Notebook on a nanobody against a MarR family transcriptional regulator

The target is a MarR family winged helix-turn-helix transcriptional regulator from Sporosarcina.

Target sequence: MSNNSTKNVLDLMRVHYTALRSLAEQLWGDEKDIPITISEWYILSSIQDGNDTITKICSKYDMSRQAAHKFIKGLEGKGIVSSTLSTERKGKKVISLTELGIDCYTETVVLKNKIDLQISERLGKDNFQRLIDLLDREWI

Starting nanobody, the first working design: EVQLVESGGGLVQAGESLRLSCAASGSEFPIQVFGWYRQPPGKQREGVAAIFSDGSAIYAESVKGRFAISKANAKNTVYLQMNSLRPEDTAVYYCKVIENVSYYWGQGTQVTVSS

Predicted complex (target, then binder):
């Protein structure tokens, strides 16, 4: 009984996210020797948005402190981010991009555009734009 | 294709300031990211700062608080204001842009900071 033809949003989103995650990590591996995951891309994005503490990162991406800490330690070990104590915030731990981290983060911009281009080519430009418009709306 | 022209490099003493500029021409799409990279003598090229289409910027830890990146959208030009320069800031500075799915590099401009 092999039938996954259900057409509800929850199942479709899961399928497409899984495929897009795999594509993103494949494209990354094609361009960079240092492996980082899509979850780590979002940590870099959080820092760029000004969410530069564990607490802020957890809030933005609805992840546990343990998960966020693990991703940050991995990125520190790769030389992509660093943690320092902020003199302005009485020694609070602040996470920032290194020189390598800037290179890595800006590469994620190119790769997201490549993914969008591939989807647009498959679906057609008008359909892709409509998809983006619908995804950008409030659903709940 | 996008062509990039950097200018503003030179020789200065520690503690002084310089302002780099990079003008982009020939783009077919809006430029999403302007970046500054540098290559210190005998070392690999490394990222310094980037500015995005919405005006937000990121900085490497080694330059945060001393360097400021900005852009003039009407001229497709990015600037790097470099204050409180140190001898370790000595490098060839390169402009890089991201246009859609491609990135382009400038030719570089030398910055030398003497002690």
């Amino acid at each position: 009984m092999s039938n996954n033809s259900t057409k509800n949003v929850l199942d479709l989103m899961r399928v497409h996210y899984t495929a897009l995650r795999s594509l993103a990590e494949q494209l990354w591996g094609d361009e960079k020797d240092i492996p980082i995951t899509i979850s780590e891309w979002y940590i870099l994005s959080s820092i760029q948005d000004g969410n530069d503490t564990i607490t802020k990162i957890c809030s933005k991406y609805d992840m546990s402190r343990q998960a966020a800490h693990k991703f940050i330690k991995g990125l520190e070990g790769k030389g992509i981010v660093s943690s320092t104590l902020s003199t302005e915030r009485k020694g609070k731990k602040v996470i920032s991009l290194t020189e390598l981290g800037i290179d890595c983060y800006t590469e994620t911009v190119v790769l997201k555009n490549k993914i969008d281009l591939q989807i647009s080519e498959r679906l057609g430009k008008d359909n892709f734009q409509r998809l983006i418009d619908l995804l950008d709306r409030e659903w709940i | 294709e996008v062509q990039l022209v950097e200018s503003g490099g030179g020789l200065v003493q520690a503690g002084e300031s310089l302002r780099l500029s990079c003008a982009a021409s020939g783009s077919e799409f809006p430029i999403q990211v302007f970046g500054w990279y540098r290559q210190p003598p005998g070392k690999q090229r490394e990222g310094v700062a980037a500015i995005f289409s919405d005006g937000s910027a990121i900085y490497a830890e080694s330059v945060k608080g001393r360097f400021a990146i900005s852009k003039a959208n009407a001229k497709n030009t990015v600037y790097l204001q470099m204050n409180s320069l140190r001898p370790e800031d000595t490098a060839v500075y390169y402009c890089k842009v991201i246009e859609n799915v491609s990135y382009y590099w400038g030719q570089g401009t030398q910055v030398t900071v003497s002690s």

Any effect on binding described here is a computer's prediction, and the structures too are computed, not measured. Residues are numbered sequentially along each chain.

The first mutant carries Q32Y in CDR1 and Y59V in CDR2, and it is predicted to impair binding. The working design stays as it is. Gln32 hydrogen-bonds to the target's helix residue Asn113, while Tyr59 makes only slight contact with the target's Leu97 and Ile102. The mutant's interface cannot be modelled with confidence, so neither new contact can be read. Tyr32 is bulkier than Gln, which may make it a poor fit, but the two edits are not separated.

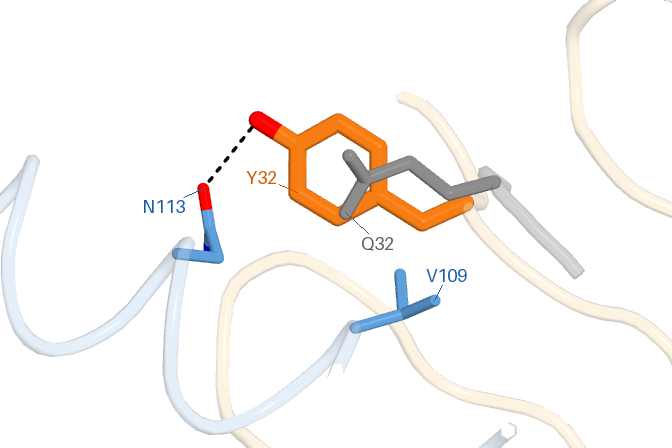
Close-up of Q32Y, with the old side chain gray, the new one orange, and the target's Val109 and Asn113 blue. Each close-up shows one of several predicted models, with close polar atoms joined by dashes; the discussion ignores those that don't recur across predictions.

F52E and Y59F in CDR2 come next, together with Y103K in CDR3. This mutant is predicted to be tolerated, with no real change, and the working design is kept. Phe52 lies against the target's Gln48 and Tyr105; Glu52 keeps Tyr105, adding a hydrogen bond, but loses Gln48. Phe59 touches the target as lightly as Tyr59 did. Lys103 keeps Tyr103's contact with the target's Val110 and forms a salt bridge with its Glu107. Elsewhere, the binder's Ser56 loses its hydrogen bond to Gln48. The gains and losses may simply cancel.

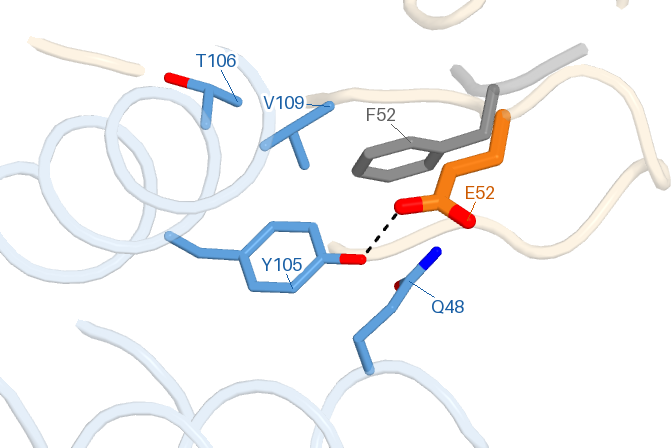
Close-up of F52E, with the target's Gln48, Tyr105, Thr106 and Val109.

With Q32H in CDR1 and I58Y in CDR2, the next mutant is predicted to be severely damaging, so the working design does not change. Ile58 rests against the target's Gln48, Ile102 and Tyr105, and Gln32 again supplies the hydrogen bond to Asn113. No trustworthy interface is predicted for the replacements. Tyr58 is larger than Ile and carries a polar hydroxyl, which may suit this partly greasy surface poorly, though His32 could equally be at fault.

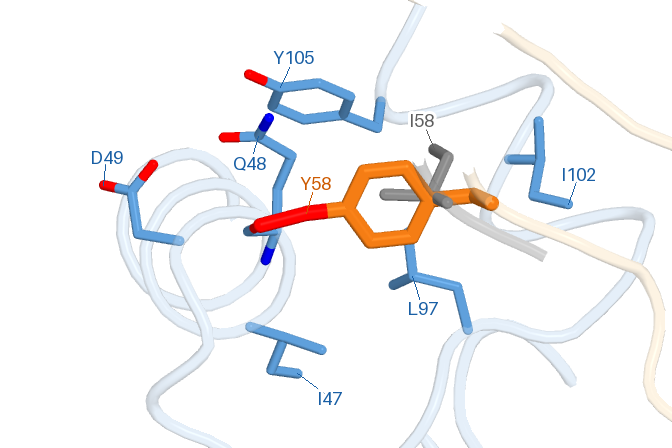
Close-up of I58Y, with the target's Ile47, Gln48, Asp49, Leu97, Ile102 and Tyr105.

A50I, F52L and Y59F, all in CDR2, make up the next mutant. It is predicted to bind about as well as the working design, which remains in place. Ala50 only grazes the target's Ile102 and Thr106, whereas Ile50 sits firmly against Tyr105 and Thr106. Leu52 keeps Phe52's contacts with Gln48 and Tyr105, and Phe59 changes little. Two hydrogen bonds are lost elsewhere: binder Tyr37 to the target's Asp103, and the backbone pairing of binder Gly47 with Glu99. The extra greasy contact probably offsets those losses.

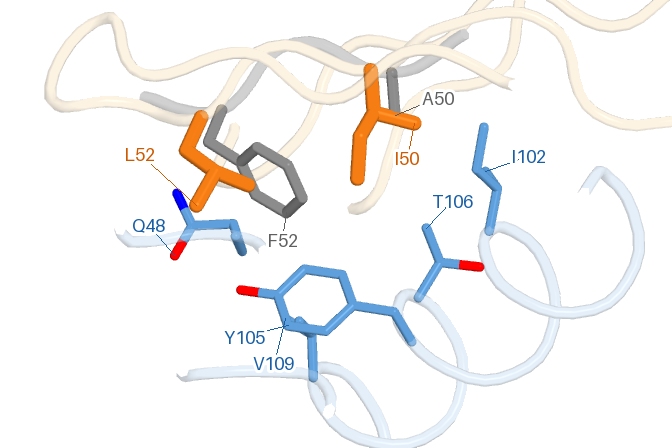
Close-up of F52L and A50I, with the target's Gln48, Ile102, Tyr105, Thr106 and Val109.

The mutant with S56P in CDR2 and V101S in CDR3 is predicted to destabilize the complex strongly, and the working design stands. Ser56 hydrogen-bonds to the target's Gln48, and Val101 lies against its Asn113 and Lys114. Neither replacement can be placed reliably. Proline has no hydroxyl with which to replace serine's side-chain hydrogen bond, a likely cost, but V101S may contribute as well.

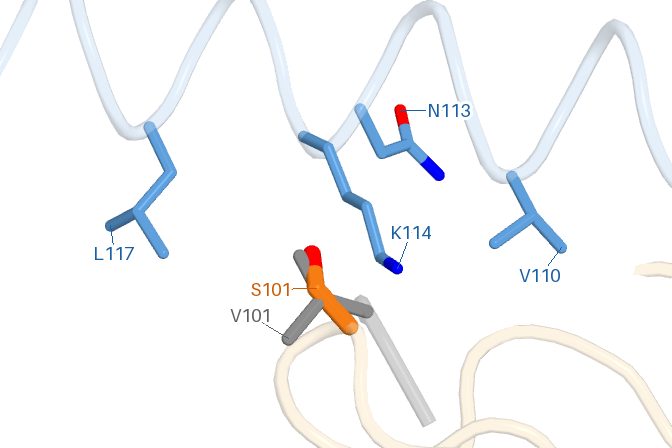
Close-up of V101S, with the target's Val110, Asn113, Lys114 and Leu117.

Three CDR2 edits follow, A50F, F52Y and S56D, and together they are predicted to impair binding greatly. The working design is retained. Before the edits, Ala50 has light contact with the target's Ile102 and Thr106, Phe52 covers Gln48 and Tyr105, and Ser56 hydrogen-bonds to Gln48. The model gives no dependable interface afterward. Phe50 is far larger than Ala and may crowd the target's helix, but the result cannot be assigned to any one edit.

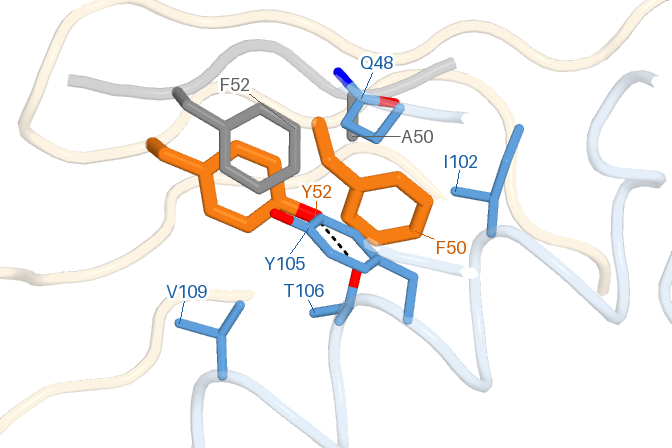
Close-up of F52Y and A50F, with the target's Gln48, Ile102, Tyr105, Thr106 and Val109.

In CDR3, N100G is paired with V101T. Binding is predicted to be essentially unchanged, so the edits are not carried forward. Asn100 uses its backbone to hydrogen-bond to the target's Asn113, and Gly100 does the same. Thr101 also keeps Val101's contacts with Asn113 and Lys114. Since the bond at position 100 comes from the backbone, losing that side chain plausibly costs little.

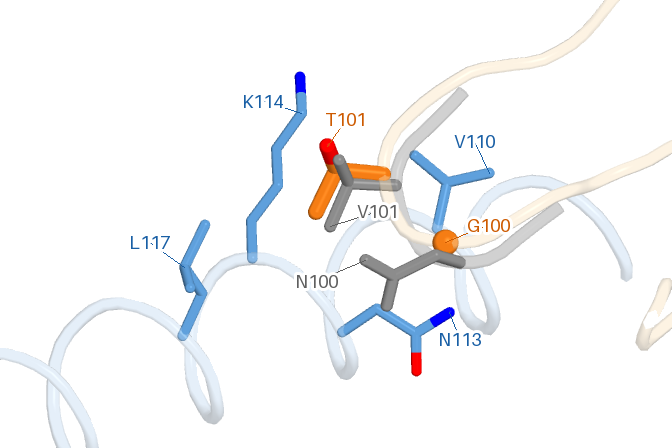
Close-up of V101T and N100G, with the target's Val110, Asn113, Lys114 and Leu117.

I58T in CDR2 and V101Q in CDR3 form a mutant that is predicted to be highly damaging; the working design holds. Ile58 provides greasy contact with the target's Gln48, Ile102 and Tyr105, and Val101 with Asn113 and Lys114. What replaces these contacts is not clear from the model. Thr58 is smaller and more polar than Ile, so it probably covers this patch less well. Gln101 could also be responsible.

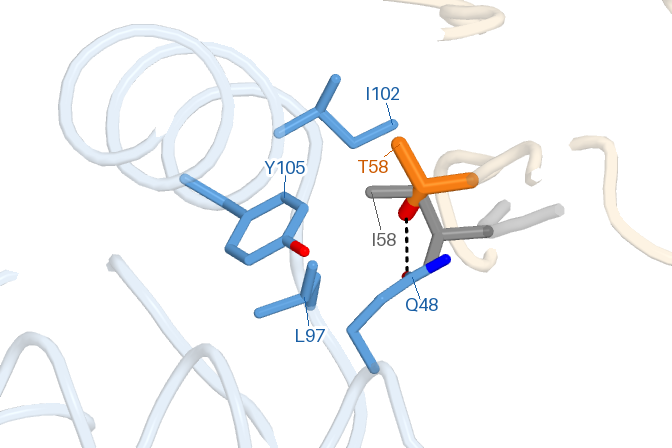
Close-up of I58T, with the target's Gln48, Leu97, Ile102 and Tyr105.

Two CDR3 edits, I98D and Y103F, are then combined, and the mutant is predicted to bind far worse. The working design is unchanged. Ile98 nestles against the target's Thr106 and Val110, and Tyr103 also meets Val110. No firm contacts can be assigned to Asp98 or Phe103. A negative charge is likely to be unwelcome beside Val110, although the pairing leaves the share of each edit unknown.

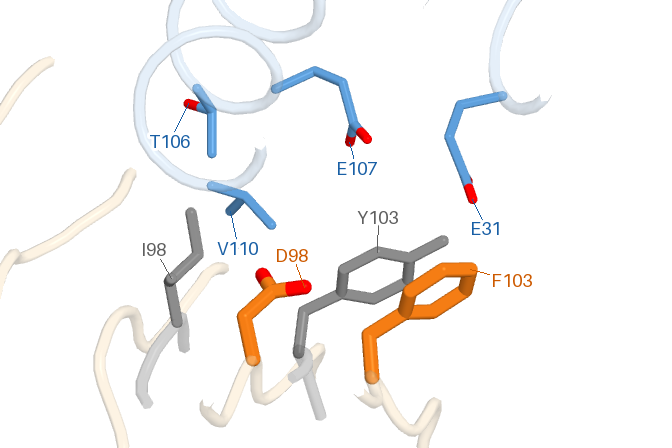
Close-up of I98D and Y103F, with the target's Glu31, Thr106, Glu107 and Val110.

The same two positions now carry I98T and Y103L. Again the complex is predicted to be strongly destabilized, and the working design remains. The contacts at stake are those of Ile98 with the target's Thr106 and Val110, and of Tyr103 with Val110. Their replacements have no reliable predicted placement. Thr98 offers less greasy surface than Ile, a plausible weakness, but Leu103 also removes an aromatic ring.

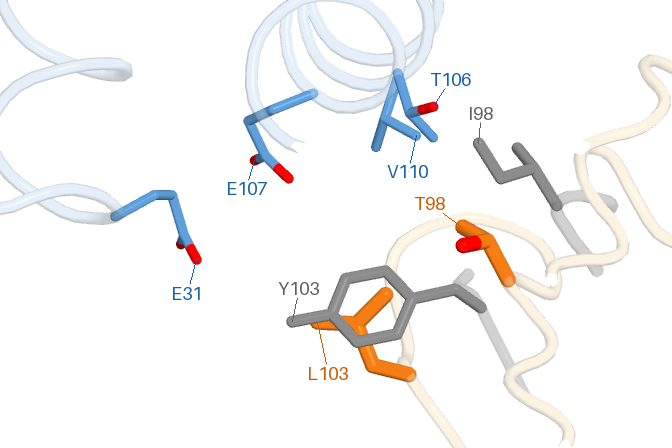
Close-up of I98T and Y103L, with the target's Glu31, Thr106, Glu107 and Val110.

A50T and S56R, both in CDR2, are predicted to impair binding severely when made together, and the working design is kept. Ala50 makes slight contact with the target's Ile102 and Thr106, while Ser56 hydrogen-bonds to Gln48. The model does not settle on an interface for the mutant. Arg56 is long and charged where serine is short and neutral, so it may not fit the same space; Thr50 cannot be cleared either.

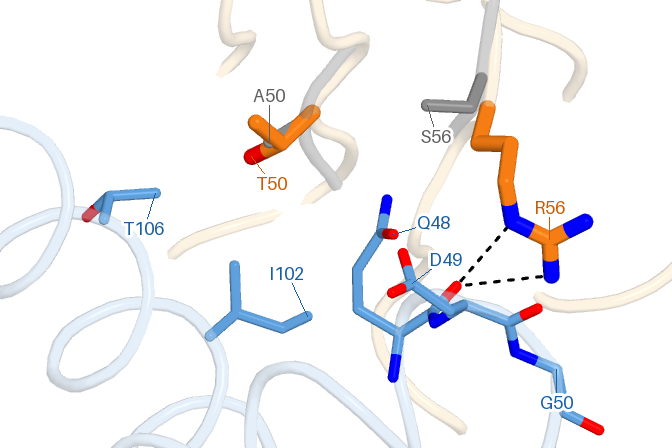
Close-up of S56R and A50T, with the target's Gln48, Asp49, Gly50, Ile102 and Thr106.

F52W in CDR2 is made alone. It is predicted to improve binding and becomes the working design. Phe52 covers the target's Gln48 and Tyr105; Trp52 keeps both and reaches Val109, another helix residue. The binder's Ile98 gains contact with Val109 too. The larger aromatic surface of Trp probably accounts for the benefit, and here no other edit shares the credit.

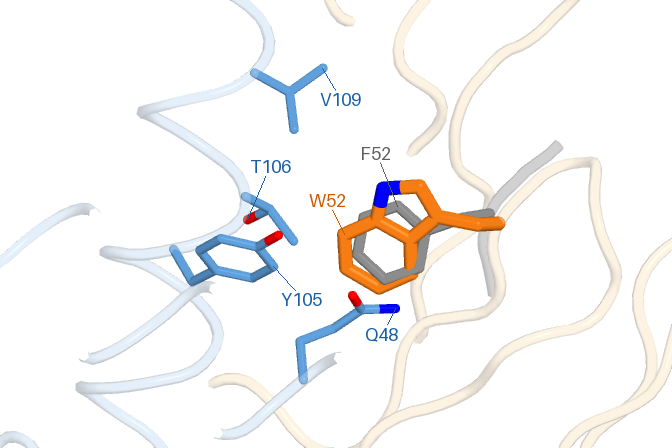
Close-up of F52W, with the target's Gln48, Tyr105, Thr106 and Val109.

On that background, I58L in CDR2 joins V101T and Y103R in CDR3. The mutant is predicted to stabilize the complex, and all three edits enter the working design. Leu58 keeps the target's Gln48, gives up Ile102 and gains Leu97 and Tyr105. Thr101 keeps Asn113 and Lys114 but loses Leu117. Tyr103 had only light contacts, whereas Arg103 forms salt bridges with Glu31 and Glu107, despite the like charge of Lys114 nearby. The binder's Lys96 also gains salt bridges with Asp103 and Glu107. Opposite charges probably help, but the edits' shares are unresolved.

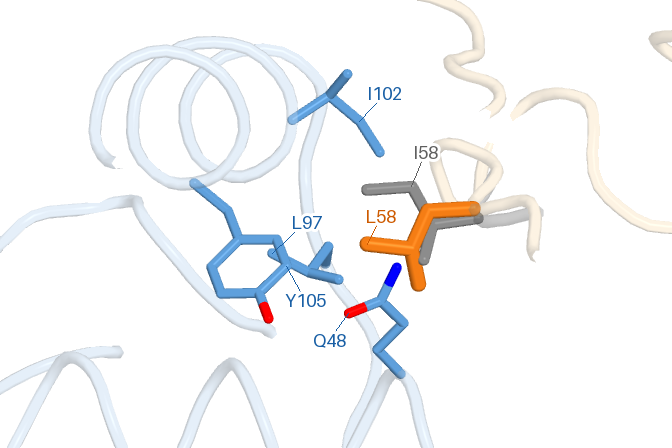
Close-up of I58L, with the target's Gln48, Leu97, Ile102 and Tyr105.

Next come L58V in CDR2 and N100D and T101N in CDR3, a combination predicted to be severely damaging. The working design does not move. Leu58 touches the target's Gln48, Leu97 and Tyr105, Asn100 makes its backbone hydrogen bond to Asn113, and Thr101 lies against Asn113 and Lys114. None of these can be traced confidently in the mutant. Val58 is shorter than Leu and may reach less of the target, but either CDR3 edit could matter as much.

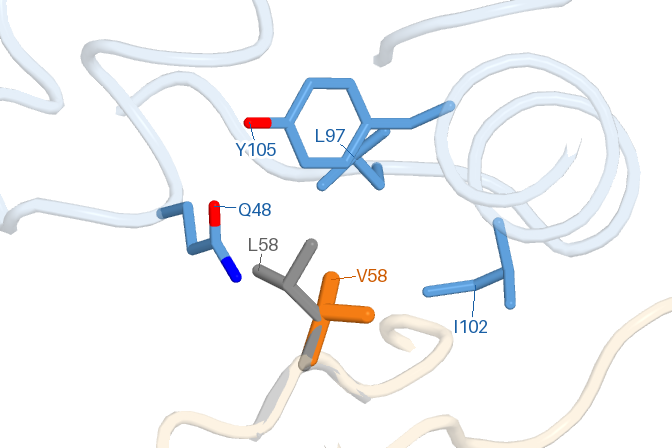
Close-up of L58V, the variant laid onto the earlier design's pose, with the target's Gln48, Leu97, Ile102 and Tyr105.

S56F and Y59H in CDR2 are tried with I98H in CDR3, and binding is predicted to fall sharply. The working design stays. Phe56 touches the target's Gln48 but loses serine's hydrogen bond, and His59 makes the same faint contacts as Tyr59. His98 gains hydrogen bonds to the backbone of Thr106 and to Glu107, keeps Thr106 and Val110, and loses Val109. Leu58 also loses Gln48 and Leu97. The new polar contacts probably do not repay the lost greasy ones.

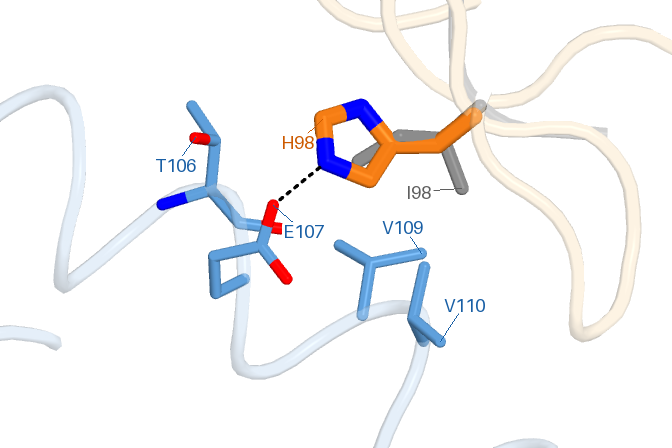
Close-up of I98H, with the target's Thr106, Glu107, Val109 and Val110.

Q32N in CDR1, W52F in CDR2 and R103Y in CDR3 give a mutant predicted to bind much more weakly, so the working design is preserved. Asn32 keeps the hydrogen bond to the target's Asn113 but not the contact with Val109. Phe52 still meets Tyr105, Thr106 and Val109. Tyr103 has a hydrogen bond to Glu107 in place of Arg103's salt bridges with Glu31 and Glu107. That loss of charge pairing is a likely contributor, though not an isolated one.

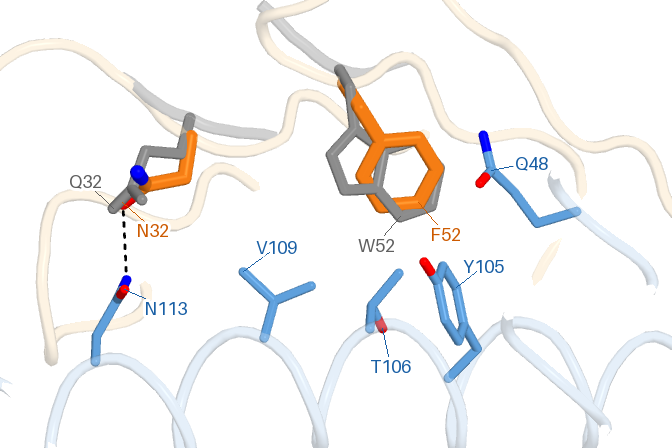
Close-up of W52F and Q32N, with the target's Gln48, Tyr105, Thr106, Val109 and Asn113.

A50P and L58V, both in CDR2, are predicted to be very damaging together, and the working design is left alone. Pro50 has fuller contact with the target's Ile102 and Thr106 than Ala50 did. Val58, however, keeps only Gln48, losing Leu97 and Tyr105. The binder's Trp52 also loses Val109, and Glu61 loses its backbone pairing with Leu97. The shorter Val side chain may explain part of this, but Pro50 is not ruled out.

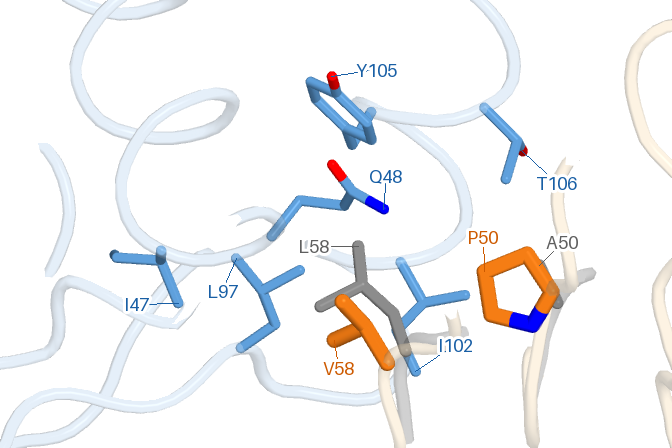
Close-up of L58V and A50P, with the target's Ile47, Gln48, Leu97, Ile102, Tyr105 and Thr106.

Q32D in CDR1 and Y59G in CDR2 are paired next. The mutant is predicted to be advantageous and becomes the working design. Asp32 keeps both the contact with the target's Val109 and the hydrogen bond to Asn113, and Gly59 still grazes Leu97 and Ile102. The binder's Lys64 gains a hydrogen bond to Ser96, but Tyr37 loses one to Thr106, Leu58 loses Leu97, and Ile98 loses Val109. These contacts do not clearly explain the gain.

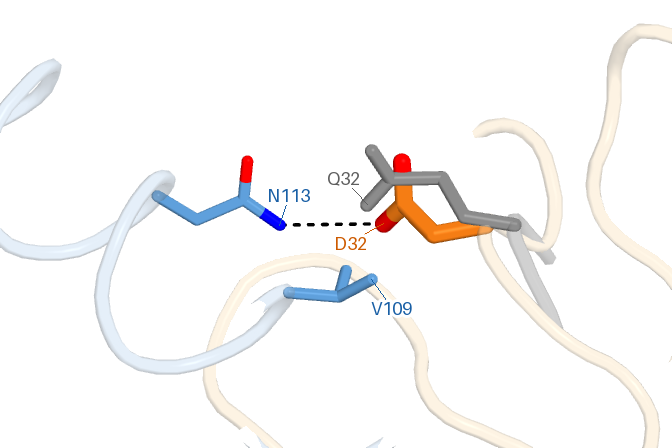
Close-up of Q32D, with the target's Val109 and Asn113.

This is the best design overall, predicted to bind far better than the starting nanobody. It carries Q32D, F52W, I58L, Y59G, V101T and Y103R.

Final sequence: EVQLVESGGGLVQAGESLRLSCAASGSEFPIDVFGWYRQPPGKQREGVAAIWSDGSALGAESVKGRFAISKANAKNTVYLQMNSLRPEDTAVYYCKVIENTSRYWGQGTQVTVSS

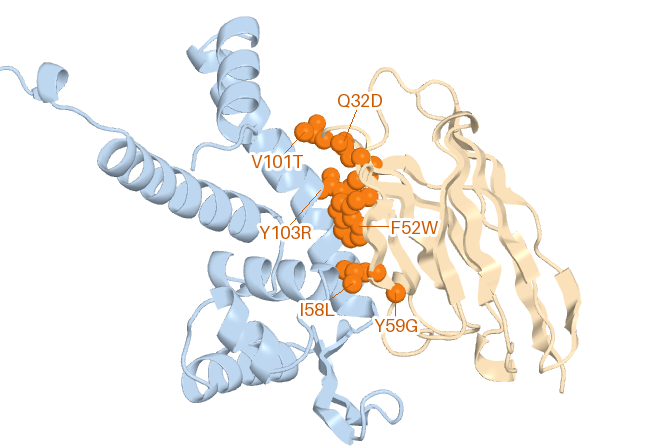
The whole final complex, with the target pale blue, the binder pale orange, and the side chains that differ from the start as orange spheres.

What this target wants, as far as the predictions show, is a greasy and aromatic center with positive charge near its acidic residues. Position 52 favors a broad aromatic: Trp is the one gain seen from a single edit. At 58 the predictions favor Leu or Ile against Gln48 and Tyr105; Tyr, Thr and Val appear only in losing combinations. Ile at 98 is best kept, since Asp, Thr and His all coincide with large losses, always alongside other edits.

Arg at 103 is favored for its salt bridges with Glu31 and Glu107, and Lys there was tolerated. Lys96, never varied, pairs with Asp103 and Glu107 and is worth keeping. At 101, Val or Thr serves, while Ser, Gln and Asn came with losses. Position 100 works through its backbone, so Gly was tolerated; Asp was in a failed group.

Ser56 is best left to hydrogen-bond to Gln48, as every mutant that changed it fared far worse. Position 50 can stay small; Ile was tolerated, but Phe, Thr and Pro were not in the company they kept. Asp32 with Gly59 is favored as a pair, without telling which one helps. Above all, the predictions advise against trading the greasy contacts at 58 and 98 for polar ones.